# Substitutions in a nanobody designed against a Novosphingobium ATPase

The starting design was a 120-residue nanobody that sat against a largely helical site on a Novosphingobium ATPase, with CDR3 supplying most of the interface. All structures and binding outcomes here were computed predictions, not measurements.

Target: MPVIVTHGLKGGAGTTFIAAHIAMALSEAGADVTVLTTTQRDTMPLHFGLQPAMSLPSLFAPAEDAVLAAGIDLRSLTTAPEDNDFVPALRDLGFLETGQDKVMVIDVPASEFAFARRVVPHASANVCVINAAPDTLALMPQVLDEASPENIASTSFVINALDETRRLSRHSSAFIRELVGARLLGRVRLDESVPEAIAMLQPLGKYAPSSAALADVKMIGAALVPALETPGRPWVARGSNPAASSHSSSSPSRAA

Starting nanobody, numbered sequentially: QVQLQESGGGLVQPGGSLRLSCAASGSISSAYQIGWYRQAPGKQREQVATIIFLGRLIYADSVKGRFTISRDNAKNTVYLQMNSLKPEDTAVYYCNAIEIDRFGEVTLSWGQGTQVTVSS

The two are predicted to dock like this:
């Protein structure tokens, strides 16, 4: 069963938004999706148009306690297992078994970097959500340096809320593309519909079906569908051009 | 992230009125949603009255016509006027604010709560 991890280099990049839309895209592709949040202040329900007062059940709570949004099972990690206990627990719950249609999307905030490092080796795909800000760019060499304690191997990247109307943003995205190459899954354009949908208590797809950001996150989610079929291997995007295909022994990748 | 502090709760007879206040430590004019939730013992926290994007007001069906939400941006304060109170309105009342940035990052702020008791 594939596990997809979303995380950020620093707070405020919109990791929860990307995780929610990856989950929706995988569910639309026919997967049985569970979303797991690791934060005390659970904002995941808002991305599905749910009230902020909604409490998510524990990952270990029975199915009758489930909170479903668009057929997606929303869970919270109310107690993190010590060290690597979380991975055996996932296995006991059947999330790591092959031949099941279940997918878990784990939304890990930047403050929980140690947890991300423990889970990523077991993920079918690892997605780092970044913005094109100068402080983010300054951190990226450390993340990509294999000797760095901040390195998370086999990471793919998403640039969120990119304002392509600004020269600095275009230069930053070009630099990121050059730096990470085929690891860049795509970008999500800056779109005021994103905060507006949340504020209206509606899913983005309902509030603004023609949203540029919606189209972009759908393409990113679609690019992760091959990870459902090749569990246990790092996912790497195959080039930057959808028409270019490469056959690789690494995780399946889908060019945007 | 705004800090929120509720006040104005207390004990009141059925049919009585209370006015709750929620003071914010920062500007509430940019909050995408601000409002009132309540939690009775043994129950989940539920929406009571909120001001959402574009100034739209949402009320729980159980309080429509009895409760009125308003805000004073100059004072960074949100009010809940509660009239015709019923024993069923007994709960801890919480103020909530939602701030959302262009990345879709959500910041939720909750107050500590103020007790409202409607004794029969």
């Amino acid at each position: 069963m594939p596990v997809i991890v979303t995380h950020g280099l620093k707070g405020g990049a919109g990791t929860t938004f990307i995780a929610a839309h990856i989950a929706m895209a995988l569910s639309e592709a026919g997967a049985d999706v569970t979303v797991l949040t690791t934060t005390q202040r659970d904002t995941m329900p808002l991305h599905f148009g749910l009230q902020p007062a909604m409490s998510l059940p524990s990952l270990f709570a029975p199915a009758e306690d489930a909170v479903l949004a668009a057929g997606i099972d929303l869970r919270s990690l109310t107690t993190a297992p010590e060290d690597n206990d979380f991975v055996p627990a996932l296995r006991d719950l059947g999330f790591l078994e092959t031949g099941q249609d279940k997918v878990m999307v784990i939304d890990v905030p930047a403050s929980e970097f140690a947890f991300a490092r423990r889970v990523v080796p077991h993920a079918s795909a690892n997605v780092c959500v970044i913005n094109a800000a100068p402080d983010t760019l300054a951190l990226m060499p450390q993340v990509l340096d294999e000797a760095s304690p901040e390195n998370i191997a086999s990471t793919s990247f998403v640039i969120n809320a990119l304002d392509e109307t600004r020269r600095l943003s275009r230069h930053s995205s070009a630099f990121i593309r050059e730096l990470v190459g085929a690891r860049l899954l795509g970008r999500v354009r800056l779109d005021e519909s994103v905060p507006e949908a949340i504020a209206m208590l509606q899913p983005l797809g309902k509030y603004a079906p023609s949203s540029a950001a919606l189209a972009d996150v759908k393409m990113i989610g679609a690019a992760l569908v091959p990870a459902l079929e090749t569990p246990g291997r790092p996912w790497v995007a195959r080039g930057s051009n959808p028409a270019a295909s490469s056959h690789s022994s690494s995780s399946p990748s889908r060019a945007a | 992230q705004v800090q929120l502090q509720e006040s104005g709760g207390g004990l009141v007879q059925p049919g009585g009125s209370l006015r709750l206040s929620c003071a914010a430590s920062g500007s509430i004019s940019s909050a995408y949603q601000i409002g009132w939730y309540r939690q009775a013992p043994g129950k989940q926290r539920e929406q009571v009255a909120t001001i959402i994007f574009l100034g739209r007001l949402i009320y729980a069906d159980s309080v429509k016509g009895r409760f009125t939400i308003s805000r004073d941006n100059a004072k960074n304060t949100v009010y809940l006027q509660m009239n015709s109170l019923k024993p069923e309105d007994t709960a801890v009342y919480y103020c909530n604010a939602i701030e959302i940035d262009r990345f879709g990052e959500v910041t939720l702020s909750w107050g500590q709560g103020t007790q409202v008791t409607v004794s029969s």

In CDR3, Phe103 lay against target Ala13, Asn131, Asn160 and Ala161, with a backbone hydrogen bond to Asn160, while binder Glu105 bonded to the backbone of target Gly14. Binder Tyr32, Ile52, Phe53 and Ile100 covered the target's Pro195 to Met200 stretch. Binder Val106 and Leu108 met target Thr43 and Leu46, and the framework rested on target Pro52 and Ala53.

## Asp101 to Trp, Val106 to His

With tryptophan in place of Asp101 and histidine in place of Val106, predicted affinity fell sharply. Valine had fitted against target Thr43, Leu46 and Ile198, a mostly nonpolar patch that may suit histidine poorly. The mutant had no reliable pose to help separate the substitutions.

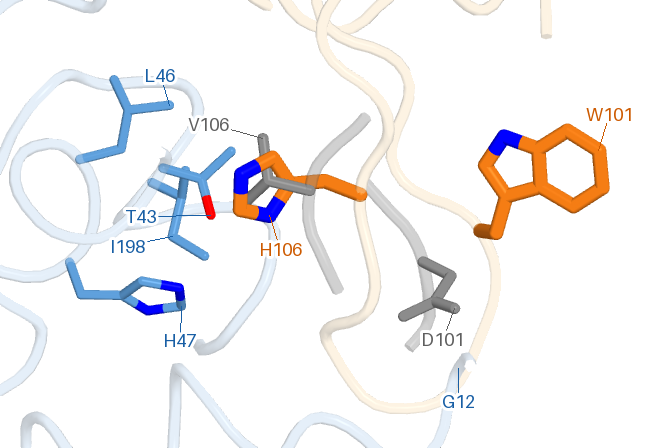
His106 and Trp101 laid onto the earlier pose near target Gly12, Leu46 and Ile198, with old side chains gray, new ones orange and target residues blue. Dashes in these pictures mark polar contacts in a single prediction; the text follows the consensus of the predictions, so the two can differ.

## Ile100 to Thr, Gly104 to Arg, Val106 to Ser

Threonine in place of Ile100, arginine in place of Gly104 and serine in place of Val106 scored far below the start. The resulting pose was uncertain. Weaker nonpolar packing around target Ile198 could have contributed, as could arginine's bulk where glycine had skimmed target Phe17 and Val194.

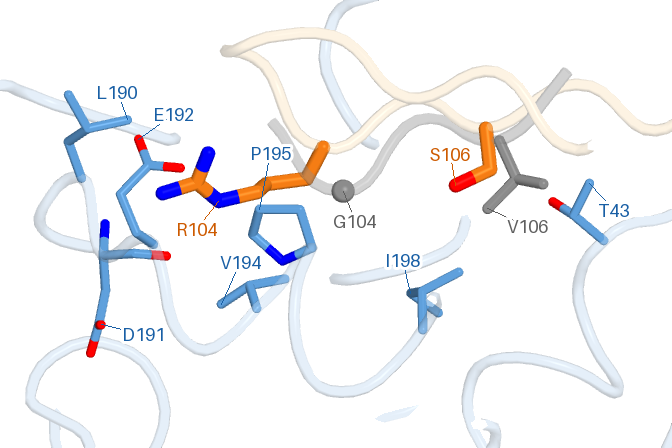
Arg104 and Ser106 with target Thr43, Val194 and Ile198.

## Asp101 to Trp

Tryptophan in place of Asp101, alone this time, lowered predicted affinity steeply. Aspartate had grazed target Gly12 and Pro195, and tryptophan only brushed Pro195. Binder Gln33 actually gained contacts, so the interface offered no clear explanation, but this substitution could have accounted for the first mutant's fall by itself.

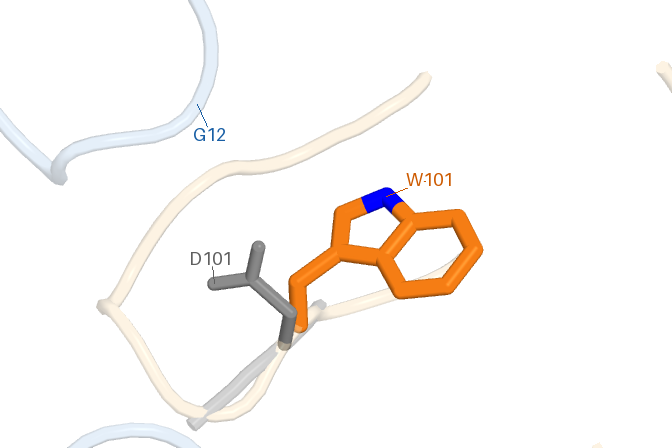
Trp101 with target Gly12.

## Leu108 to Trp

The mutant with tryptophan in place of Leu108 scored below the start. The ring kept leucine's partners and added target Asp42, but framework Arg45 and Trp110 lost target Ala53. The extra bulk may have pushed the framework away.

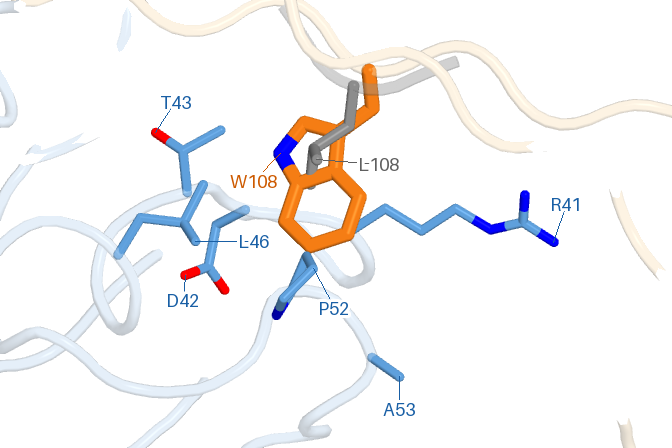
Trp108 with target Asp42, Thr43, Leu46 and Pro52.

## Ile58 to Val

Valine in place of Ile58 left predicted affinity about level and was not kept. Neither side chain at this CDR2 position made lasting contact with the target.

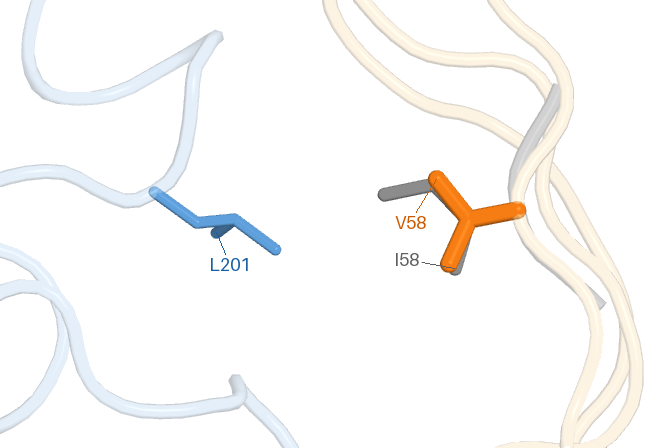
Val58 with target Leu201.

## Gln33 to Trp, Phe103 to Tyr, Val106 to Met

Predicted affinity dropped steeply with tryptophan in place of Gln33, tyrosine in place of Phe103 and methionine in place of Val106. The mutant could not be placed reliably. Every side chain had grown, so crowding was plausible, perhaps where glutamine had brushed target Pro52 and Leu201.

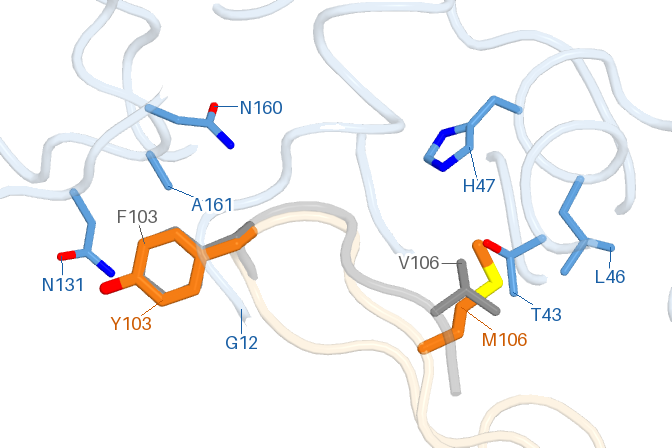
Tyr103 and Met106 with target Thr43, Leu46, Asn131 and Asn160.

## Asn96 to Asp, Phe103 to Met, Leu108 to Tyr

Aspartate in place of Asn96, methionine in place of Phe103 and tyrosine in place of Leu108 together scored below the start. Methionine preserved the backbone bond to target Asn160 but no longer packed against it. Tyrosine only grazed target Thr43 and Pro52, and aspartate lost a light touch on Pro52, suggesting a generally looser fit.

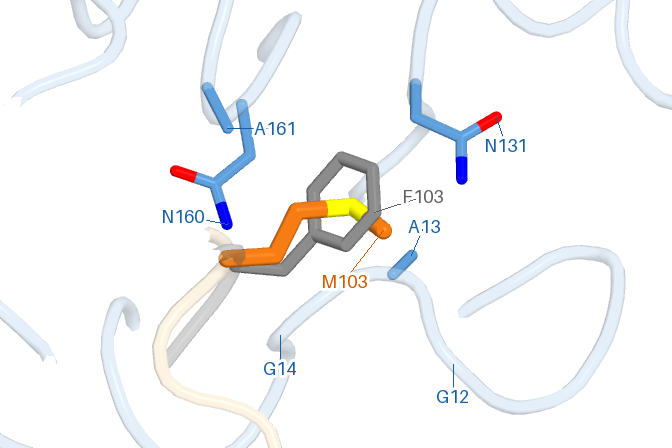
Met103 with target Ala13, Asn131, Asn160 and Ala161.

## Phe53 to Pro

With proline in place of Phe53, predicted affinity rose, and this mutant became the running best. Proline kept target Ala199 and Met200 while giving up Glu196. It may have stiffened CDR2 or removed an awkward pairing of a nonpolar ring with a carboxylate.

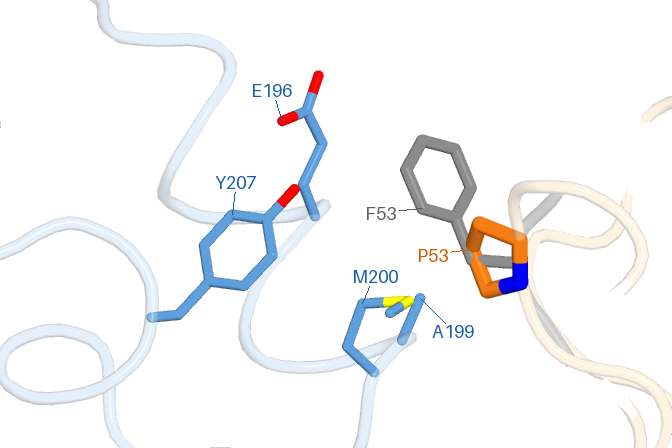
Pro53 with target Glu196, Ala199 and Met200.

## Pro53 to Asn, Ile100 to Asn

Asparagine in place of both Pro53 and Ile100 scored far below the running best. No dependable pose emerged. Between them, the old residues had covered target Pro195, Ile198, Ala199 and Met200, a nonpolar surface that probably offered amides little compensation for shedding water.

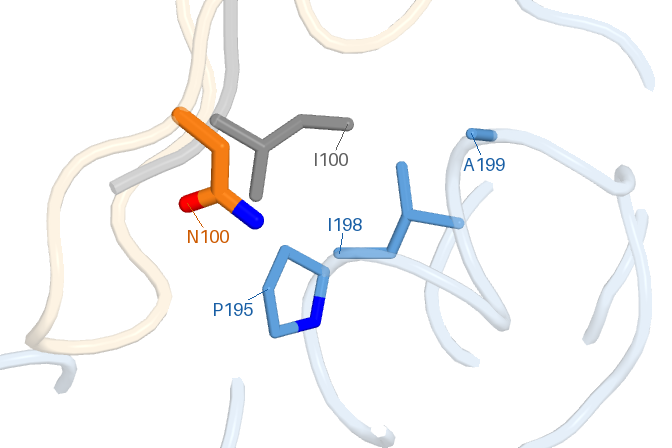
Asn100 with target Pro195, Ile198 and Ala199.

## Pro53 to Val, Phe103 to Ile

Predicted affinity fell with valine in place of Pro53 and isoleucine in place of Phe103. Valine retained proline's partners, whereas isoleucine lost target Asn131 and the backbone bond to Asn160. That pointed toward the missing ring, though neither substitution was tested alone.

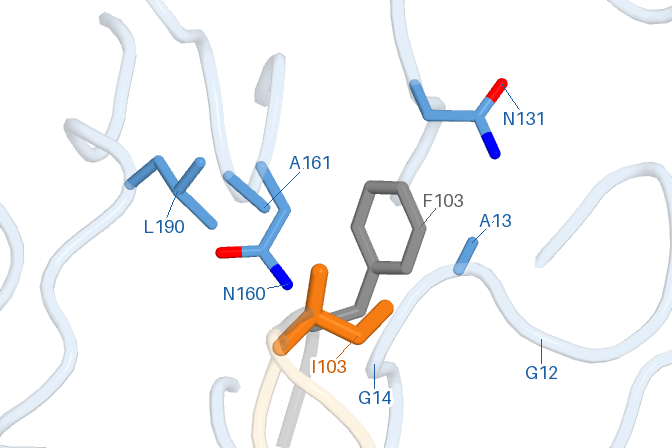
Ile103 with target Ala13, Asn131, Asn160 and Ala161.

## Val106 to Ile, Leu108 to Ser

Isoleucine in place of Val106, paired with serine in place of Leu108, scored below the running best. Isoleucine added target His47, but serine lost target Pro52 and scarcely reached Thr43. Losing leucine's nonpolar surface probably outweighed the gain.

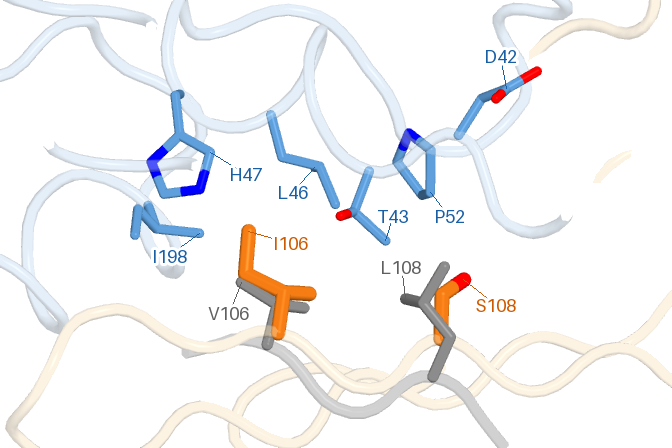
Ile106 and Ser108 with target Thr43, His47 and Pro52.

## Tyr32 to Phe, Arg102 to Asp, Glu105 to Asp

Phenylalanine in place of Tyr32, with aspartate in place of both Arg102 and Glu105, scored about even with the running best and was not kept. The ring held the same partners, and binder position 102 met target Leu190 with either charge. The shorter Asp105 bonded to the target backbone at Gly12 instead of Gly14 and Thr15, suggesting that this glycine-rich loop could accommodate either acid.

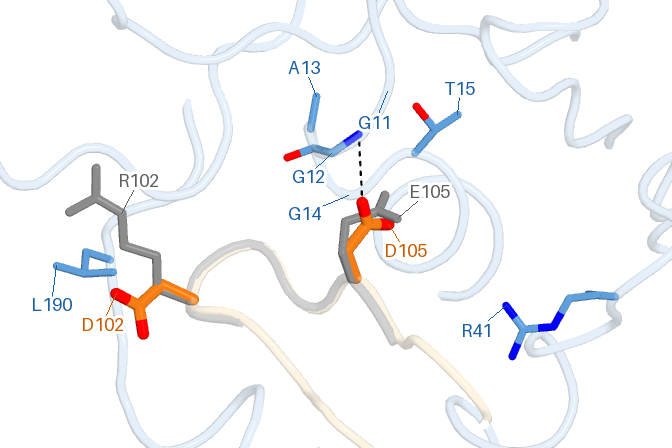
Asp105 and Asp102 with target Gly12, Gly14, Thr15 and Leu190.

## Gln33 to Asn, Ile52 to Phe, Leu54 to Asn

With asparagine in place of both Gln33 and Leu54, and phenylalanine in place of Ile52, predicted affinity rose sharply, and all three were carried forward. Phenylalanine extended from target Met200 to Leu201, and binder Asn54 reached Met200 where leucine had lacked a steady partner. Binder Asn33 kept glutamine's bond to the backbone of target Ala199.

Elsewhere, framework Tyr37 gained a hydrogen bond to target Gln51, while binder Tyr32 lost its packing. Fuller coverage of the target helix's end may explain the rise, but no single substitution could be credited.

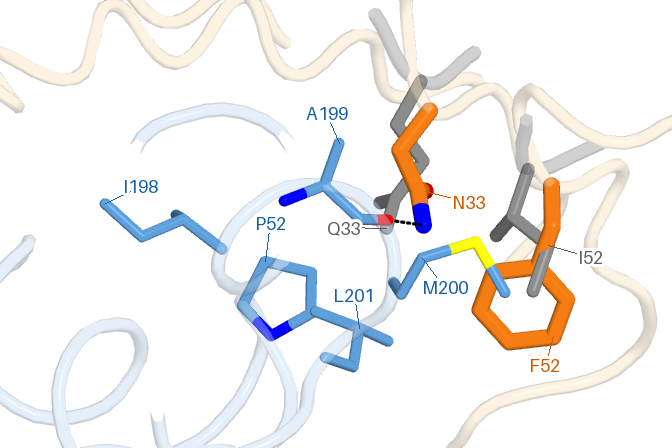
Asn33 and Phe52 with target Ala199, Met200 and Leu201.

## Ile100 to Val, Phe103 to Tyr

Valine in place of Ile100 and tyrosine in place of Phe103 scored above the running best and were kept. Both retained their predecessors' partners, while binder Val106 and Leu108 lost some packing, so the contacts did not explain the rise. Tyrosine's presence here suggested that the earlier Tyr103 mutant had suffered from its other substitutions or its different background.

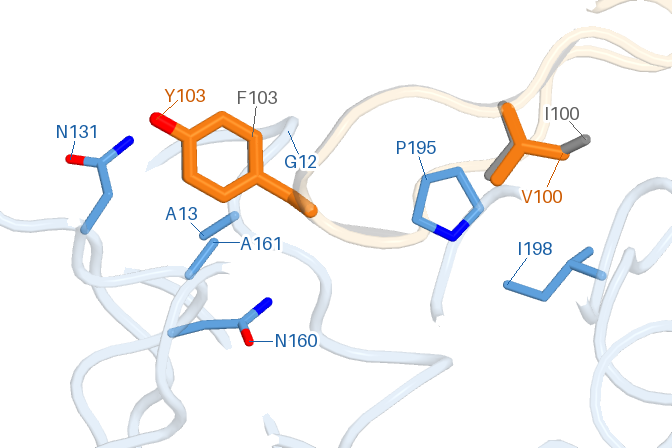
Tyr103 and Val100 with target Asn131, Asn160, Pro195 and Ile198.

## Pro53 to Lys, Val106 to Leu

Lysine in place of Pro53 and leucine in place of Val106 lowered predicted affinity. The pose shifted: lysine formed a salt bridge with target Glu192 instead of covering Ala199 and Met200, and leucine only skimmed target Thr43 and Ile198. Binder Asn33 lost its hydrogen bond, and framework Tyr37 moved to target Ala199 and Leu201. The new charge pair apparently did not repay the rearrangement.

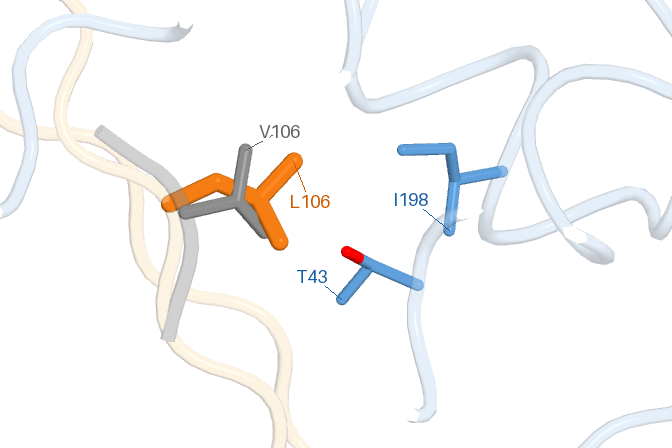
Leu106 with target Thr43 and Ile198, the old binder laid onto the new pose.

## Asn33 to Glu, Asp101 to Glu, Gly104 to Asn

The mutant with glutamate in place of both Asn33 and Asp101, and asparagine in place of Gly104, scored far below the running best. Binder Glu33 lost the bond to target Ala199, plausibly because a carboxylate cannot donate a hydrogen bond, and binder Glu101 had no steady partner. Asparagine pressed against target Phe17 and Val194, but binder Val100 and Tyr103 lost contacts, hinting that it displaced CDR3.

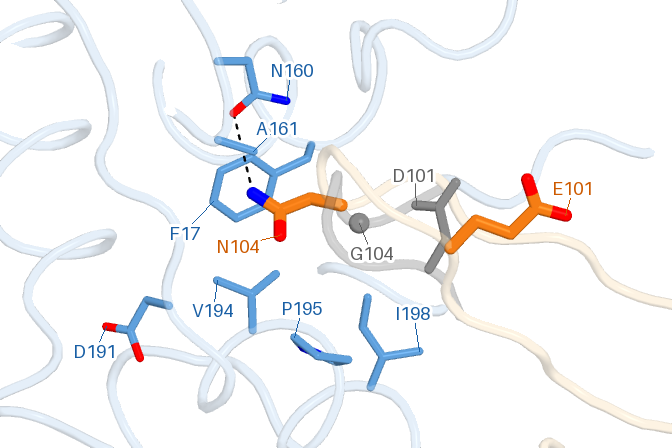
Asn104 and Glu101 with target Phe17, Val194 and Pro195.

## The final design

The best design carried Asn33, Phe52, Pro53, Asn54, Val100 and Tyr103. It scored far above the start, with a confidently predicted interface.

Final nanobody: QVQLQESGGGLVQPGGSLRLSCAASGSISSAYNIGWYRQAPGKQREQVATIFPNGRLIYADSVKGRFTISRDNAKNTVYLQMNSLKPEDTAVYYCNAIEVDRYGEVTLSWGQGTQVTVSS

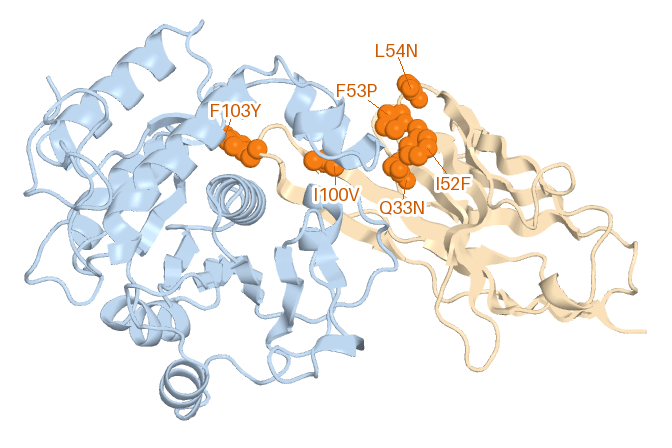
The final complex, with the target pale blue, the binder pale orange and the substituted side chains as orange spheres.

## What this target wanted

The predictions favored close, mostly nonpolar coverage of target Pro195 to Leu201: an aliphatic residue at binder position 100, proline at 53, and phenylalanine at 52 together with asparagines at 33 and 54. An amide at binder position 33 could bond to the target backbone. In CDR3, they favored an aromatic ring at 103 beside target Asn131 and Asn160, and medium-sized nonpolar side chains, valine at 106 and leucine at 108, near target Thr43. Either acid appeared acceptable at binder position 105, as did either charge at 102.

The clearest things to avoid were tryptophan at binder positions 101 and 108, each of which lowered predicted affinity alone. Combined substitutions argued, less directly, against polar residues at 100 and 106, bulk or negative charge at 33, and arginine or asparagine in place of Gly104.